Refining a minibinder against a UspA family protein

A protein surface that mixes aromatic rings and aliphatic side chains with charged groups poses a double problem: a partner has to cover the greasy parts while leaving each charge either in water or beside a suitable polar group. The site considered here, on a nucleotide-binding protein of the UspA family from Nitrososphaeria, was such a surface, built from helices and neighboring loops. All structures and binding outcomes described below were computed by a prediction model, and none was measured.

The target sequence was: MNDNKSNILVPFDATELSVKALDKARDLAANQSSTIIVLYIIDDTSFYPQEIAKFISNLDDLDKARHYYEKSIREGAEIMIGNEVDRLTHEGVAAKSIIRVGHPADEILTVSKEENSSMIVMGSSGSLKKRHDRKGIGSISRWISEVATCPVVLVR

The starting binder, 82 residues long, was: QNLYMFSPEVLEPNKKLLYNQVMIIANRRGIETDVSEDDPLEEIMKKIVKAFKDDKDLLRAFARFIRKHLGPEAAEAFLSLI

The predicted pose of the binder on its target:
Amino acid sequence: MNDNKSNILVPFDATELSVKALDKARDLAANQSSTIIVLYIIDDTSFYPQEIAKFISNLDDLDKARHYYEKSIREGAEIMIGNEVDRLTHEGVAAKSIIRVGHPADEILTVSKEENSSMIVMGSSGSLKKRHDRKGIGSISRWISEVATCPVVLVR
Amino acid sequence: QNLYMFSPEVLEPNKKLLYNQVMIIANRRGIETDVSEDDPLEEIMKKIVKAFKDDKDLLRAFARFIRKHLGPEAAEAFLSLI
Repeated sequence: MNDNKSNILVPFDATELSVKALDKARDLAANQSSTIIVLYIIDDTSFYPQEIAKFISNLDDLDKARHYYEKSIREGAEIMIGNEVDRLTHEGVAAKSIIRVGHPADEILTVSKEENSSMIVMGSSGSLKKRHDRKGIGSISRWISEVATCPVVLVR
Repeated sequence: QNLYMFSPEVLEPNKKLLYNQVMIIANRRGIETDVSEDDPLEEIMKKIVKAFKDDKDLLRAFARFIRKHLGPEAAEAFLSLI
């Protein structure tokens, strides 16, 4: 029985910072024979777009619309992170993908434990819109840094 | 730069999502439309405008959906049809 494999968990939301985090993890994995786990979280606090929802008054129709929305978002995510796994594999780094639905912080911590991750590499925030705050660390990144039981690398 | 990869493969599920939302609303309203899941995006957008031309608030809601999930160029094209 061999339990010595090392997994680097990378939460990925296709922002520029998450791509930088993935690239950083690639560099770390190449030097340590680690496997990269690309984790995409469909945030379950993201409701079906309210702009269209107000035009759907029937509750069964609304449930159907939400189901299609979640299914389509999952399909898009599967293609996108599959492309990233394929890229990493072609660059010689072992990688796999995981998709979860839930609150991002909860899912990151849960998957980290399930996969016995040795390290989490993530963007310092989920947005590149504005950086006028000296701290620059998003709430999820801060929380993960405080409660994770493995090293956390924040990429700026 | 907010970088989100919009390859044709990634956009196809969002095009299908747009189609499904159109059909849910059109069917409930009893509006017949010839929108097809296999239509090019541009044709879907034209058919949306035709089907819902009397509901400008819904058309603007679709424009915002298109911008978020299919990109700003598609949204501007849609708005030009309204």

In the starting model, the binder met the target through its N-terminal loop and its first and third helices. Each variant was made from the running best and compared with it.

The first variant put glycine in place of Ala61, in the binder's third helix, where the alanine methyl group rested against the target's Glu51 and Phe55. Should the binder carry this glycine, the prediction ran, its affinity would fall steeply. The variant could not be placed on the target with confidence, so its contacts were unknown. Glycine removes a packing surface and tends to loosen a helix, and either effect may have contributed. Ala61 stayed.

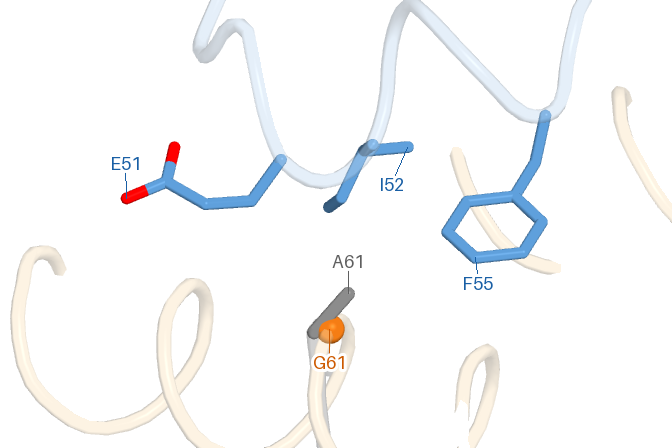
Glycine in place of binder Ala61, with the variant laid onto the earlier pose, the old side chain in gray, the new residue in orange and target Glu51, Ile52 and Phe55 in blue. Here and below, any dashes link polar atoms that lie close in one sampled model; the description keeps to bonds found in a majority of the models.

A turn earlier in that helix, glutamate went in place of Asp57, which lay against the target's Phe55. The predicted affinity conferred by this edit exceeded that of the running best. Glu57 kept the Phe55 contact and formed a salt bridge with the target's Lys54, while the binder's Tyr4 picked up a contact with target Asn83. The extra methylene probably let the same negative charge reach the lysine. The edit was carried forward.

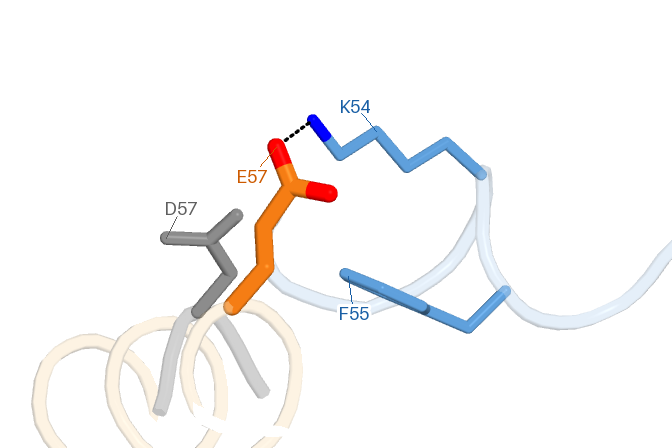
Glutamate in place of binder Asp57, beside target Lys54 and Phe55.

In the binder's first helix, tyrosine was tried in place of Arg28. The arginine leaned on the target's Asn58, hydrogen-bonded to it and made a salt bridge with target Asp61. For this tyrosine, the computed binding verdict was strongly unfavorable. No reliable arrangement of the complex emerged. A neutral, rigid ring cannot pair with a carboxylate as arginine does, so the loss of that polar anchor was a plausible cause. Arg28 was retained.

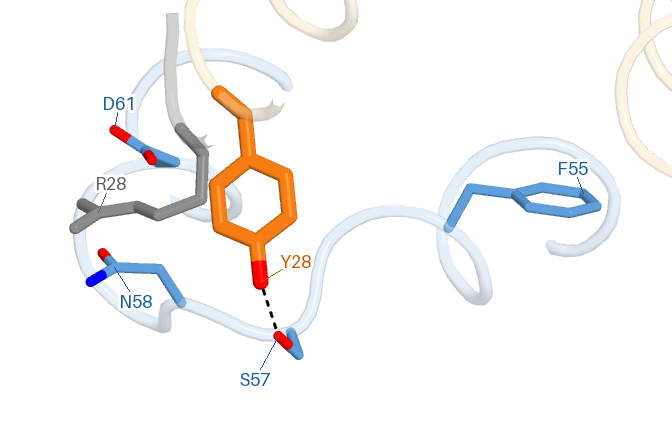
Tyrosine in place of binder Arg28, with target Phe55, Ser57, Asn58 and Asp61.

Another variant had valine in place of Pro13, a first-helix residue that touched the target's Glu75 and made a backbone hydrogen bond to target Ser72. With valine there, the binder's affinity was expected to rise. Val13 packed against both Ser72 and Glu75, and the binder's Val10 reached target Ile79. The hydrogen bonds to Ser72 from binder positions 13 and 14 disappeared, as did the contact between binder Tyr4 and target Asn83. Replacing proline may have let this stretch of helix settle into better packing. Val13 joined the running best.

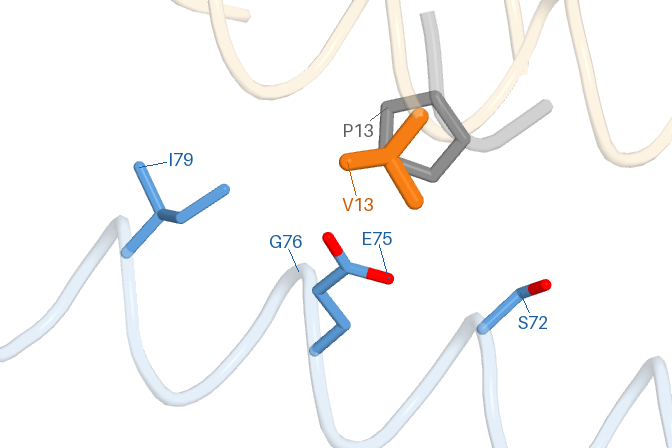
Valine in place of binder Pro13, facing target Ser72, Glu75, Gly76 and Ile79.

Further along the first helix, lysine went in place of Asn20, which rested on the target's Tyr68. The modelled affinity conferred by lysine roughly equaled that of the running best. Lys20 still lay on the ring. The binder's Lys68 gained a salt bridge to target Glu51 as binder Ala61 lost touch with that residue, and binder Gln21 traded target Tyr48 for Ile52. These gains and losses may have cancelled out, and the edit was not kept.

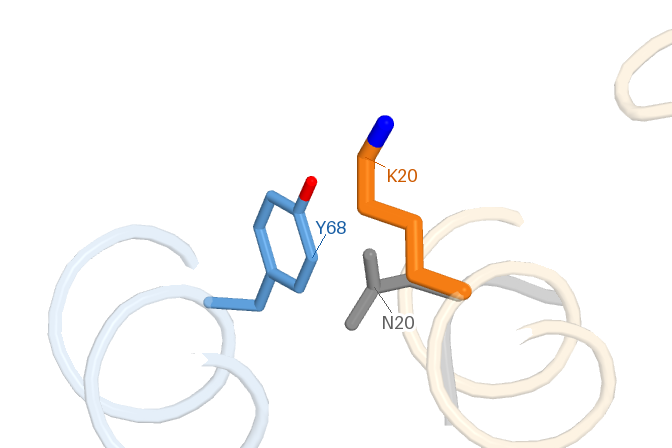
Lysine in place of binder Asn20, next to target Tyr68.

One variant combined phenylalanine in place of Leu3 with serine in place of Leu17. Leu3, in the N-terminal loop, touched the target's Glu16, and Leu17, in the first helix, sat among target Tyr68, Tyr69 and Ser72. For the pair, the predicted binding verdict was neutral. Phe3 found no lasting contact, Ser17 hydrogen-bonded to Ser72, and binder Gln21 lost its packing on target Ala65 and its hydrogen bond to that residue's backbone. The new polar bond may have offset lost packing, but the effects of the edits could not be separated. Neither was adopted.

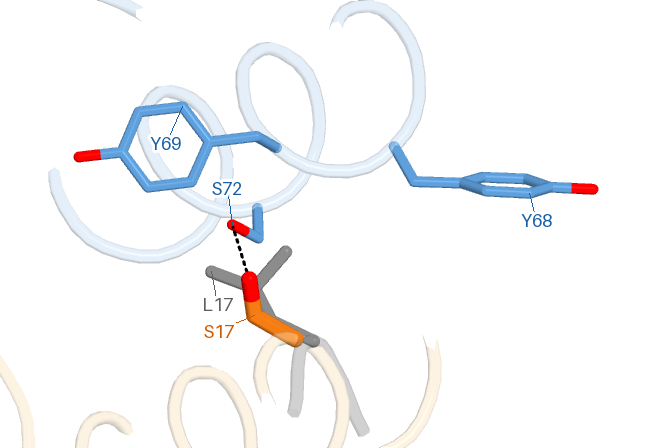
Serine in place of binder Leu17, among target Tyr68, Tyr69 and Ser72.

Valine was then tried alone in place of Leu17, against the same target residues, Tyr68, Tyr69 and Ser72. Were the binder to carry it, its affinity was predicted to fall. Val17 reached only Tyr69. The binder's Val10 and Val13 lost target Ile79 and Glu75 respectively, and binder Gln21 lost its bond to target Ala65, although new contacts formed with target Ile52 and Ile56. Valine probably offered too little reach to match leucine's packing, with no hydroxyl to bond as serine had. Leu17 remained.

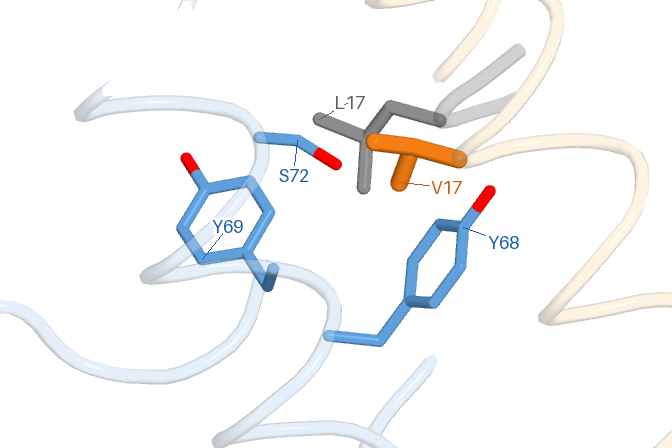
Valine in place of binder Leu17, with target Tyr68, Tyr69 and Ser72.

The next variant paired phenylalanine in place of Tyr4 with tyrosine in place of His69. The binder's Tyr4, in the loop, touched target Ala14 and Met80, while its His69, in the third helix, packed against and hydrogen-bonded to the target's Tyr69. The computed affinity conferred by these edits trailed that of the running best by a wide margin. Phe4 had no stable partner, whereas the new binder tyrosine kept both interactions with target Tyr69 and added target Pro49. Binder Gln21 lost its bond to target Ala65, and binder Phe65 slipped off target Tyr69. A loosened loop or crowding by the larger ring could have been responsible, and both edits were dropped.

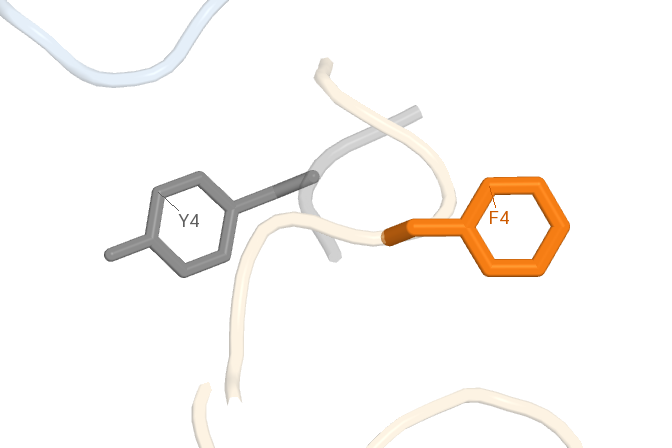
Phenylalanine in place of binder Tyr4, with the old binder laid onto the new pose and no target residue near enough to draw.

Proline in place of Ser7 came together with glutamine in place of Glu9. Ser7, in the loop, had no consistent contact with the target, and Glu9, early in the first helix, touched target Ile79. On this combination, the modelled binding verdict was favorable. Pro7 packed against target Met80, and Gln9 stayed on Ile79. The binder's Phe6 also met Met80, while its Met5 touched target Glu16 and made a backbone-to-backbone hydrogen bond with target Ala14. Proline may have stiffened the loop in a useful shape, and glutamine may have eased repulsion from nearby target acids, but neither was tested alone. Both were carried forward.

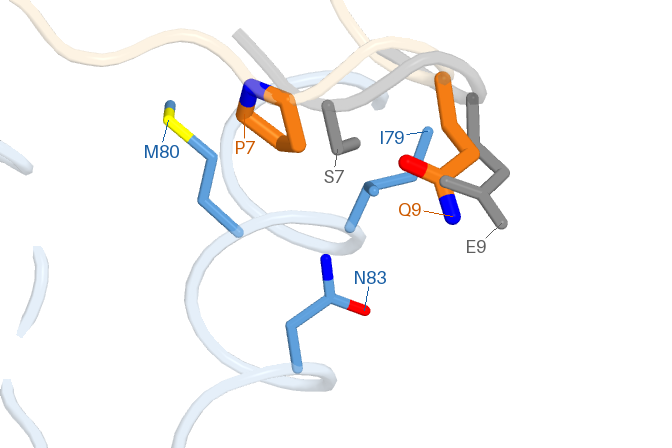
Proline in place of binder Ser7 and glutamine in place of binder Glu9, near target Ile79, Met80 and Asn83.

Leucine was next put in place of Lys16, a first-helix residue that only grazed the target's Tyr68. Should the binder carry this leucine, the model indicated, its affinity would drop. Leu16 made no persistent contact with the target, and so small a change in contacts did little to explain the result. A largely exposed position may simply have suited a charged side chain better than a greasy one. Lys16 was kept.

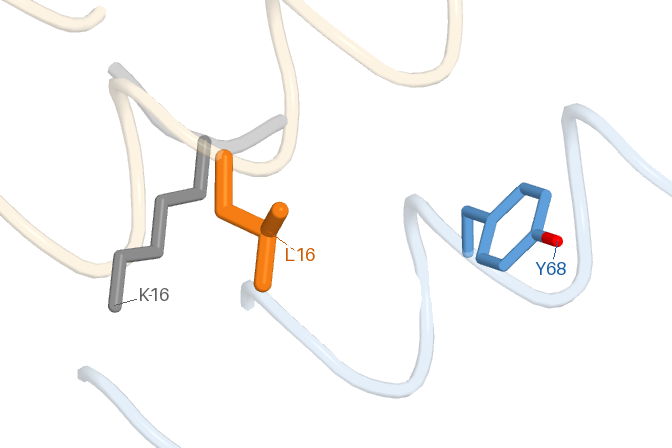
Leucine in place of binder Lys16, with target Tyr68.

In the third helix, alanine went in place of Arg64, which lay against the target's Glu51. The expected affinity conferred by alanine was about level with that of the running best. Ala64 only brushed Glu51. Despite their opposite charges, the arginine and glutamate had shown no salt bridge, which may be why shortening the side chain cost so little. The running best was unchanged.

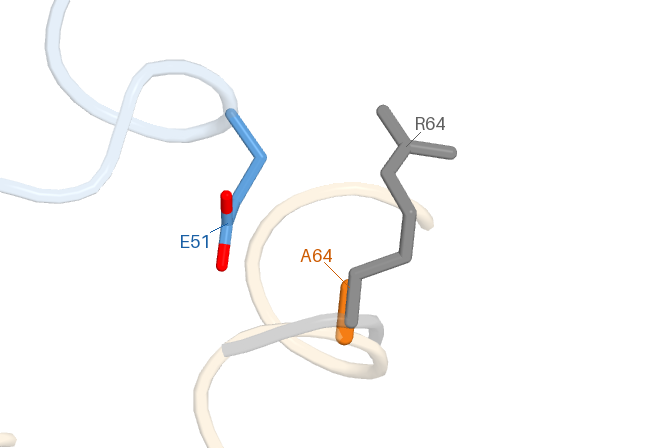
Alanine in place of binder Arg64, opposite target Glu51.

Another variant put phenylalanine in place of Leu17, the first-helix residue lodged among target Tyr68, Tyr69 and Ser72. Here the predicted binding verdict was sharply unfavorable. Phe17 kept those neighbors and added target Tyr48, but the binder's Met5 lost its hold on target Ala14 and Glu16, and its Phe6 left target Met80. The bulkier ring may have shifted the binder enough to pull the loop away, so that a local gain came at a distant cost. Leu17 again stayed.

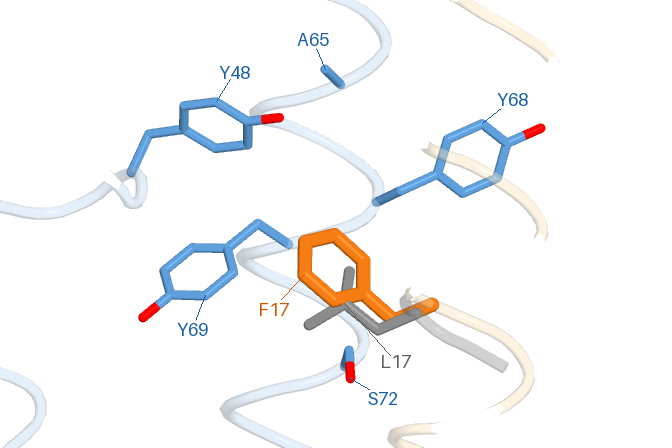
Phenylalanine in place of binder Leu17, amid target Tyr48, Ala65, Tyr68, Tyr69 and Ser72.

Glutamine was tried in place of Ala61, which in the running best touched the target's Glu51 from the third helix. If the binder carried glutamine, its affinity was predicted to fall a long way. The binder took up a different pose, in which Gln61 held no regular contact with the target. Taken with the glycine result, this suggested a close-fitting spot with a use for a methyl group and little room for a long polar side chain. The edit was discarded.

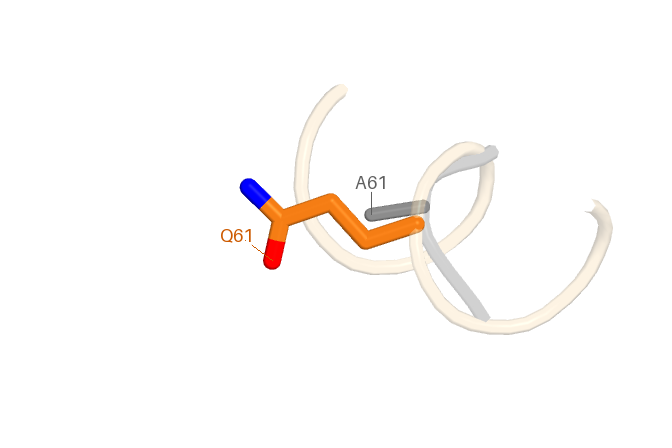
Glutamine in place of binder Ala61, with the old binder laid onto the new pose and no target residue within drawing range.

Tyrosine then went in place of Phe65, whose ring extended from the third helix to the target's Pro49, Ile52 and Tyr69. The modelled affinity conferred by tyrosine fell short of that of the running best. Tyr65 touched the same residues, so the contacts did not account for the difference. One possibility was that the added hydroxyl gave up water in a mostly nonpolar patch without gaining a partner. Phe65 was retained.

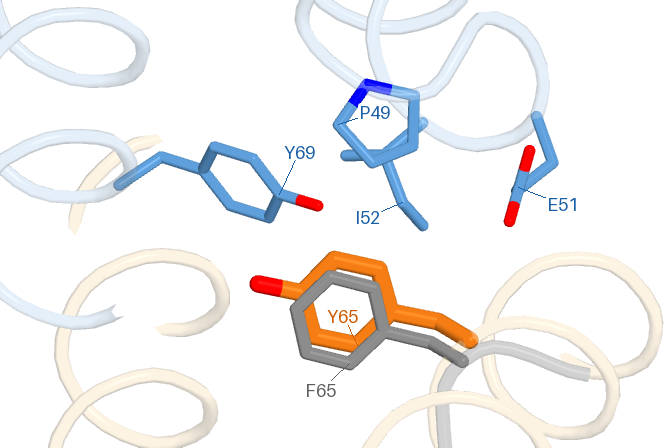
Tyrosine in place of binder Phe65, against target Pro49, Glu51, Ile52 and Tyr69.

A further variant had leucine in place of both Val13 and His69. The valine touched target Ser72 and Glu75, and the histidine lay against the target's Tyr69 and hydrogen-bonded to it. With the leucines taken together, the computed binding verdict was neutral. Leu13 kept only Glu75, and Leu69 lightly skimmed target Tyr69 and Ile73. Binder Gln21 gained packing on target Ala65, while binder Ile24 lost target Lys64. The histidine's hydrogen bond appeared dispensable, at least in this combination. Neither edit was taken up.

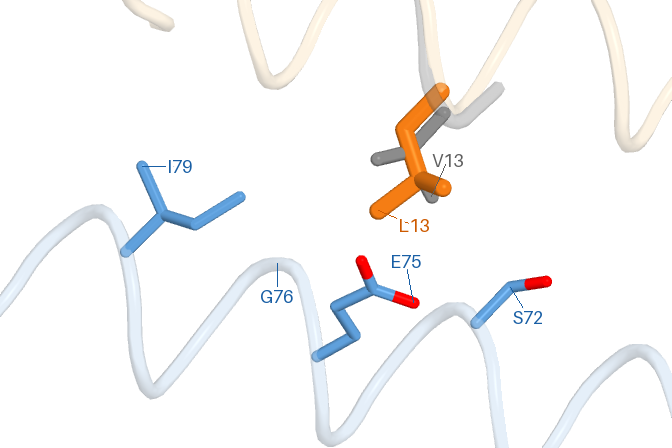
Leucine in place of binder Val13, alongside target Ser72, Glu75, Gly76 and Ile79.

Glutamate was put in place of Asn20, the first-helix neighbor of the target's Tyr68. With this edit in the binder, affinity was expected to hold steady. Glu20 remained on Tyr68, although binder Gln21 lost its hydrogen bond to the backbone of target Ala65. Since lysine had also made little difference, the sign of the charge seemed unimportant here. Asn20 stayed in the running best.

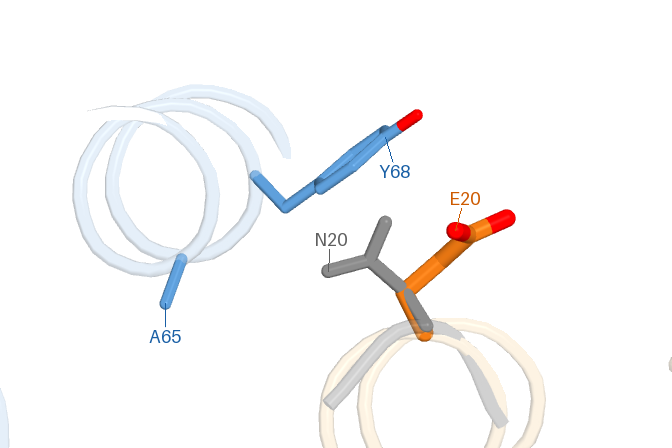
Glutamate in place of binder Asn20, near target Ala65 and Tyr68.

In the third helix, isoleucine in place of Glu57 was combined with phenylalanine in place of His69. Glu57 paired with target Lys54 and touched target Phe55, while His69 packed and bonded with target Tyr69. The predicted affinity conferred by these edits roughly matched that of the running best. Ile57 kept Phe55 without the salt bridge, Phe69 lay against target Tyr69 and Ile73, and binder Phe65 lost target Tyr69. Nonpolar packing may have made up for the missing polar bonds, though one edit could also have masked the other. Both were left behind.

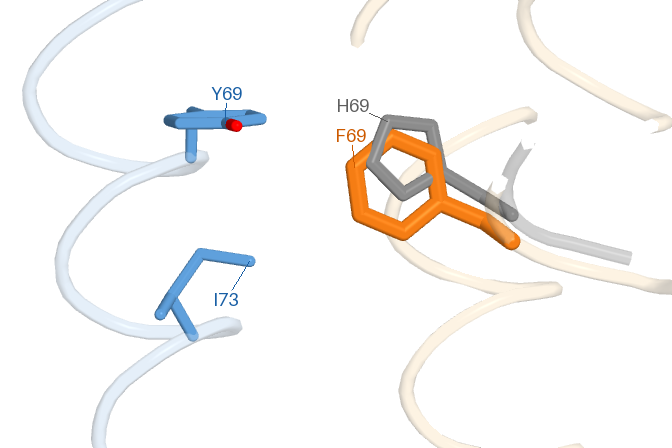
Phenylalanine in place of binder His69, beside target Tyr69 and Ile73.

Aspartate was also tried in place of Asn20, where the binder's amide side chain met the target's Tyr68. For aspartate, the modelled binding verdict was unfavorable. Asp20 still touched Tyr68, which gained the binder's Ile24 as a neighbor but lost its Leu17. Binder Gln21 lost its bond to target Ala65, as it had with glutamate at no evident cost. Charge alone was therefore an unlikely cause, and aspartate's short side chain, which holds that charge near the backbone and suits helices poorly, was a likelier one. The edit was not kept.

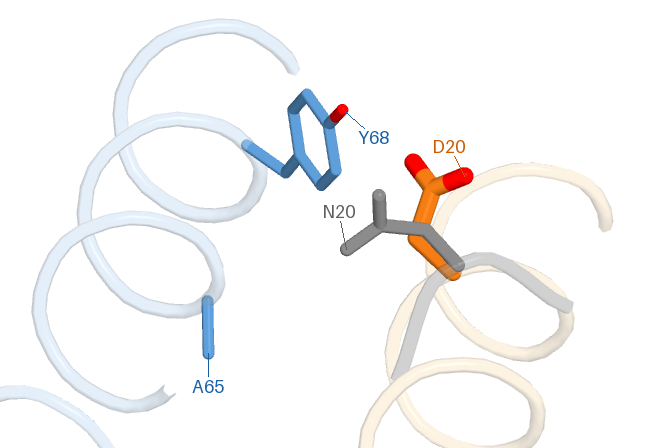
Aspartate in place of binder Asn20, with target Ala65 and Tyr68.

Methionine went in place of Leu58, a third-helix residue resting on the target's Phe55. Should the binder carry methionine, the computation suggested, its affinity would stay about the same. Met58 covered Phe55 too, and binder Gln21 gained packing on target Ala65. The ring seemed to accept either of these similarly sized nonpolar side chains. Leu58 remained.

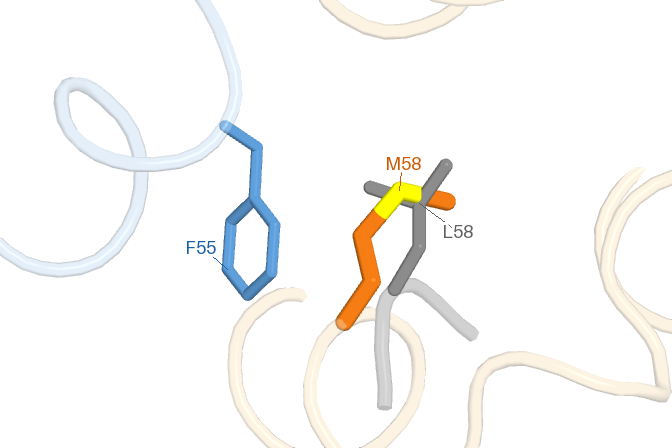
Methionine in place of binder Leu58, against target Phe55.

The best design overall carried proline in place of Ser7, glutamine in place of Glu9, valine in place of Pro13 and glutamate in place of Asp57. Its predicted binding was far better than that of the starting design, and its interface was modelled with confidence.

Its sequence was: QNLYMFPPQVLEVNKKLLYNQVMIIANRRGIETDVSEDDPLEEIMKKIVKAFKDDKELLRAFARFIRKHLGPEAAEAFLSLI

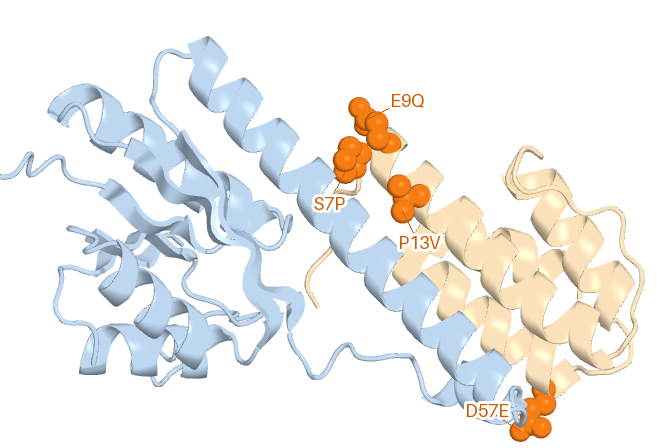
The whole final complex, with the target in pale blue, the binder in pale orange and the side chains that differ from the start as orange spheres.

Against this target, the predictions favored a binder that kept its loop and both contacting helices seated at once. In the loop, that meant the Met5 backbone bonded to target Ala14 and the nonpolar Phe6 and Pro7 on target Met80, an arrangement that appeared when Pro7 and Gln9 arrived together. Along the first helix, they favored aliphatic side chains at binder positions 10 and 13, leucine at 17 against target Tyr68 and Tyr69, and arginine at 28 to engage target Asn58 and Asp61. The binder's Gln21, Ile24 and Ile25 also lined the interface, but were never edited.

In the third helix, the favored binder had glutamate rather than aspartate at 57, within reach of target Lys54, a medium-sized nonpolar residue at 58 on target Phe55, a small alanine at 61, and phenylalanine at 65 over target Pro49 and Ile52. Binder position 64 tolerated alanine, position 20 accepted a long side chain of either charge, and position 69 accepted leucine or phenylalanine alongside other edits.

The predictions argued against glycine or glutamine at binder position 61, tyrosine at 28 or 65, valine or phenylalanine at 17, leucine at 16, aspartate at 20, and phenylalanine at 4 combined with tyrosine at 69. Added bulk or hydrophobicity brought no dependable gain, and the predictions instead favored side chains that fitted their own spot while leaving the rest of the interface in place.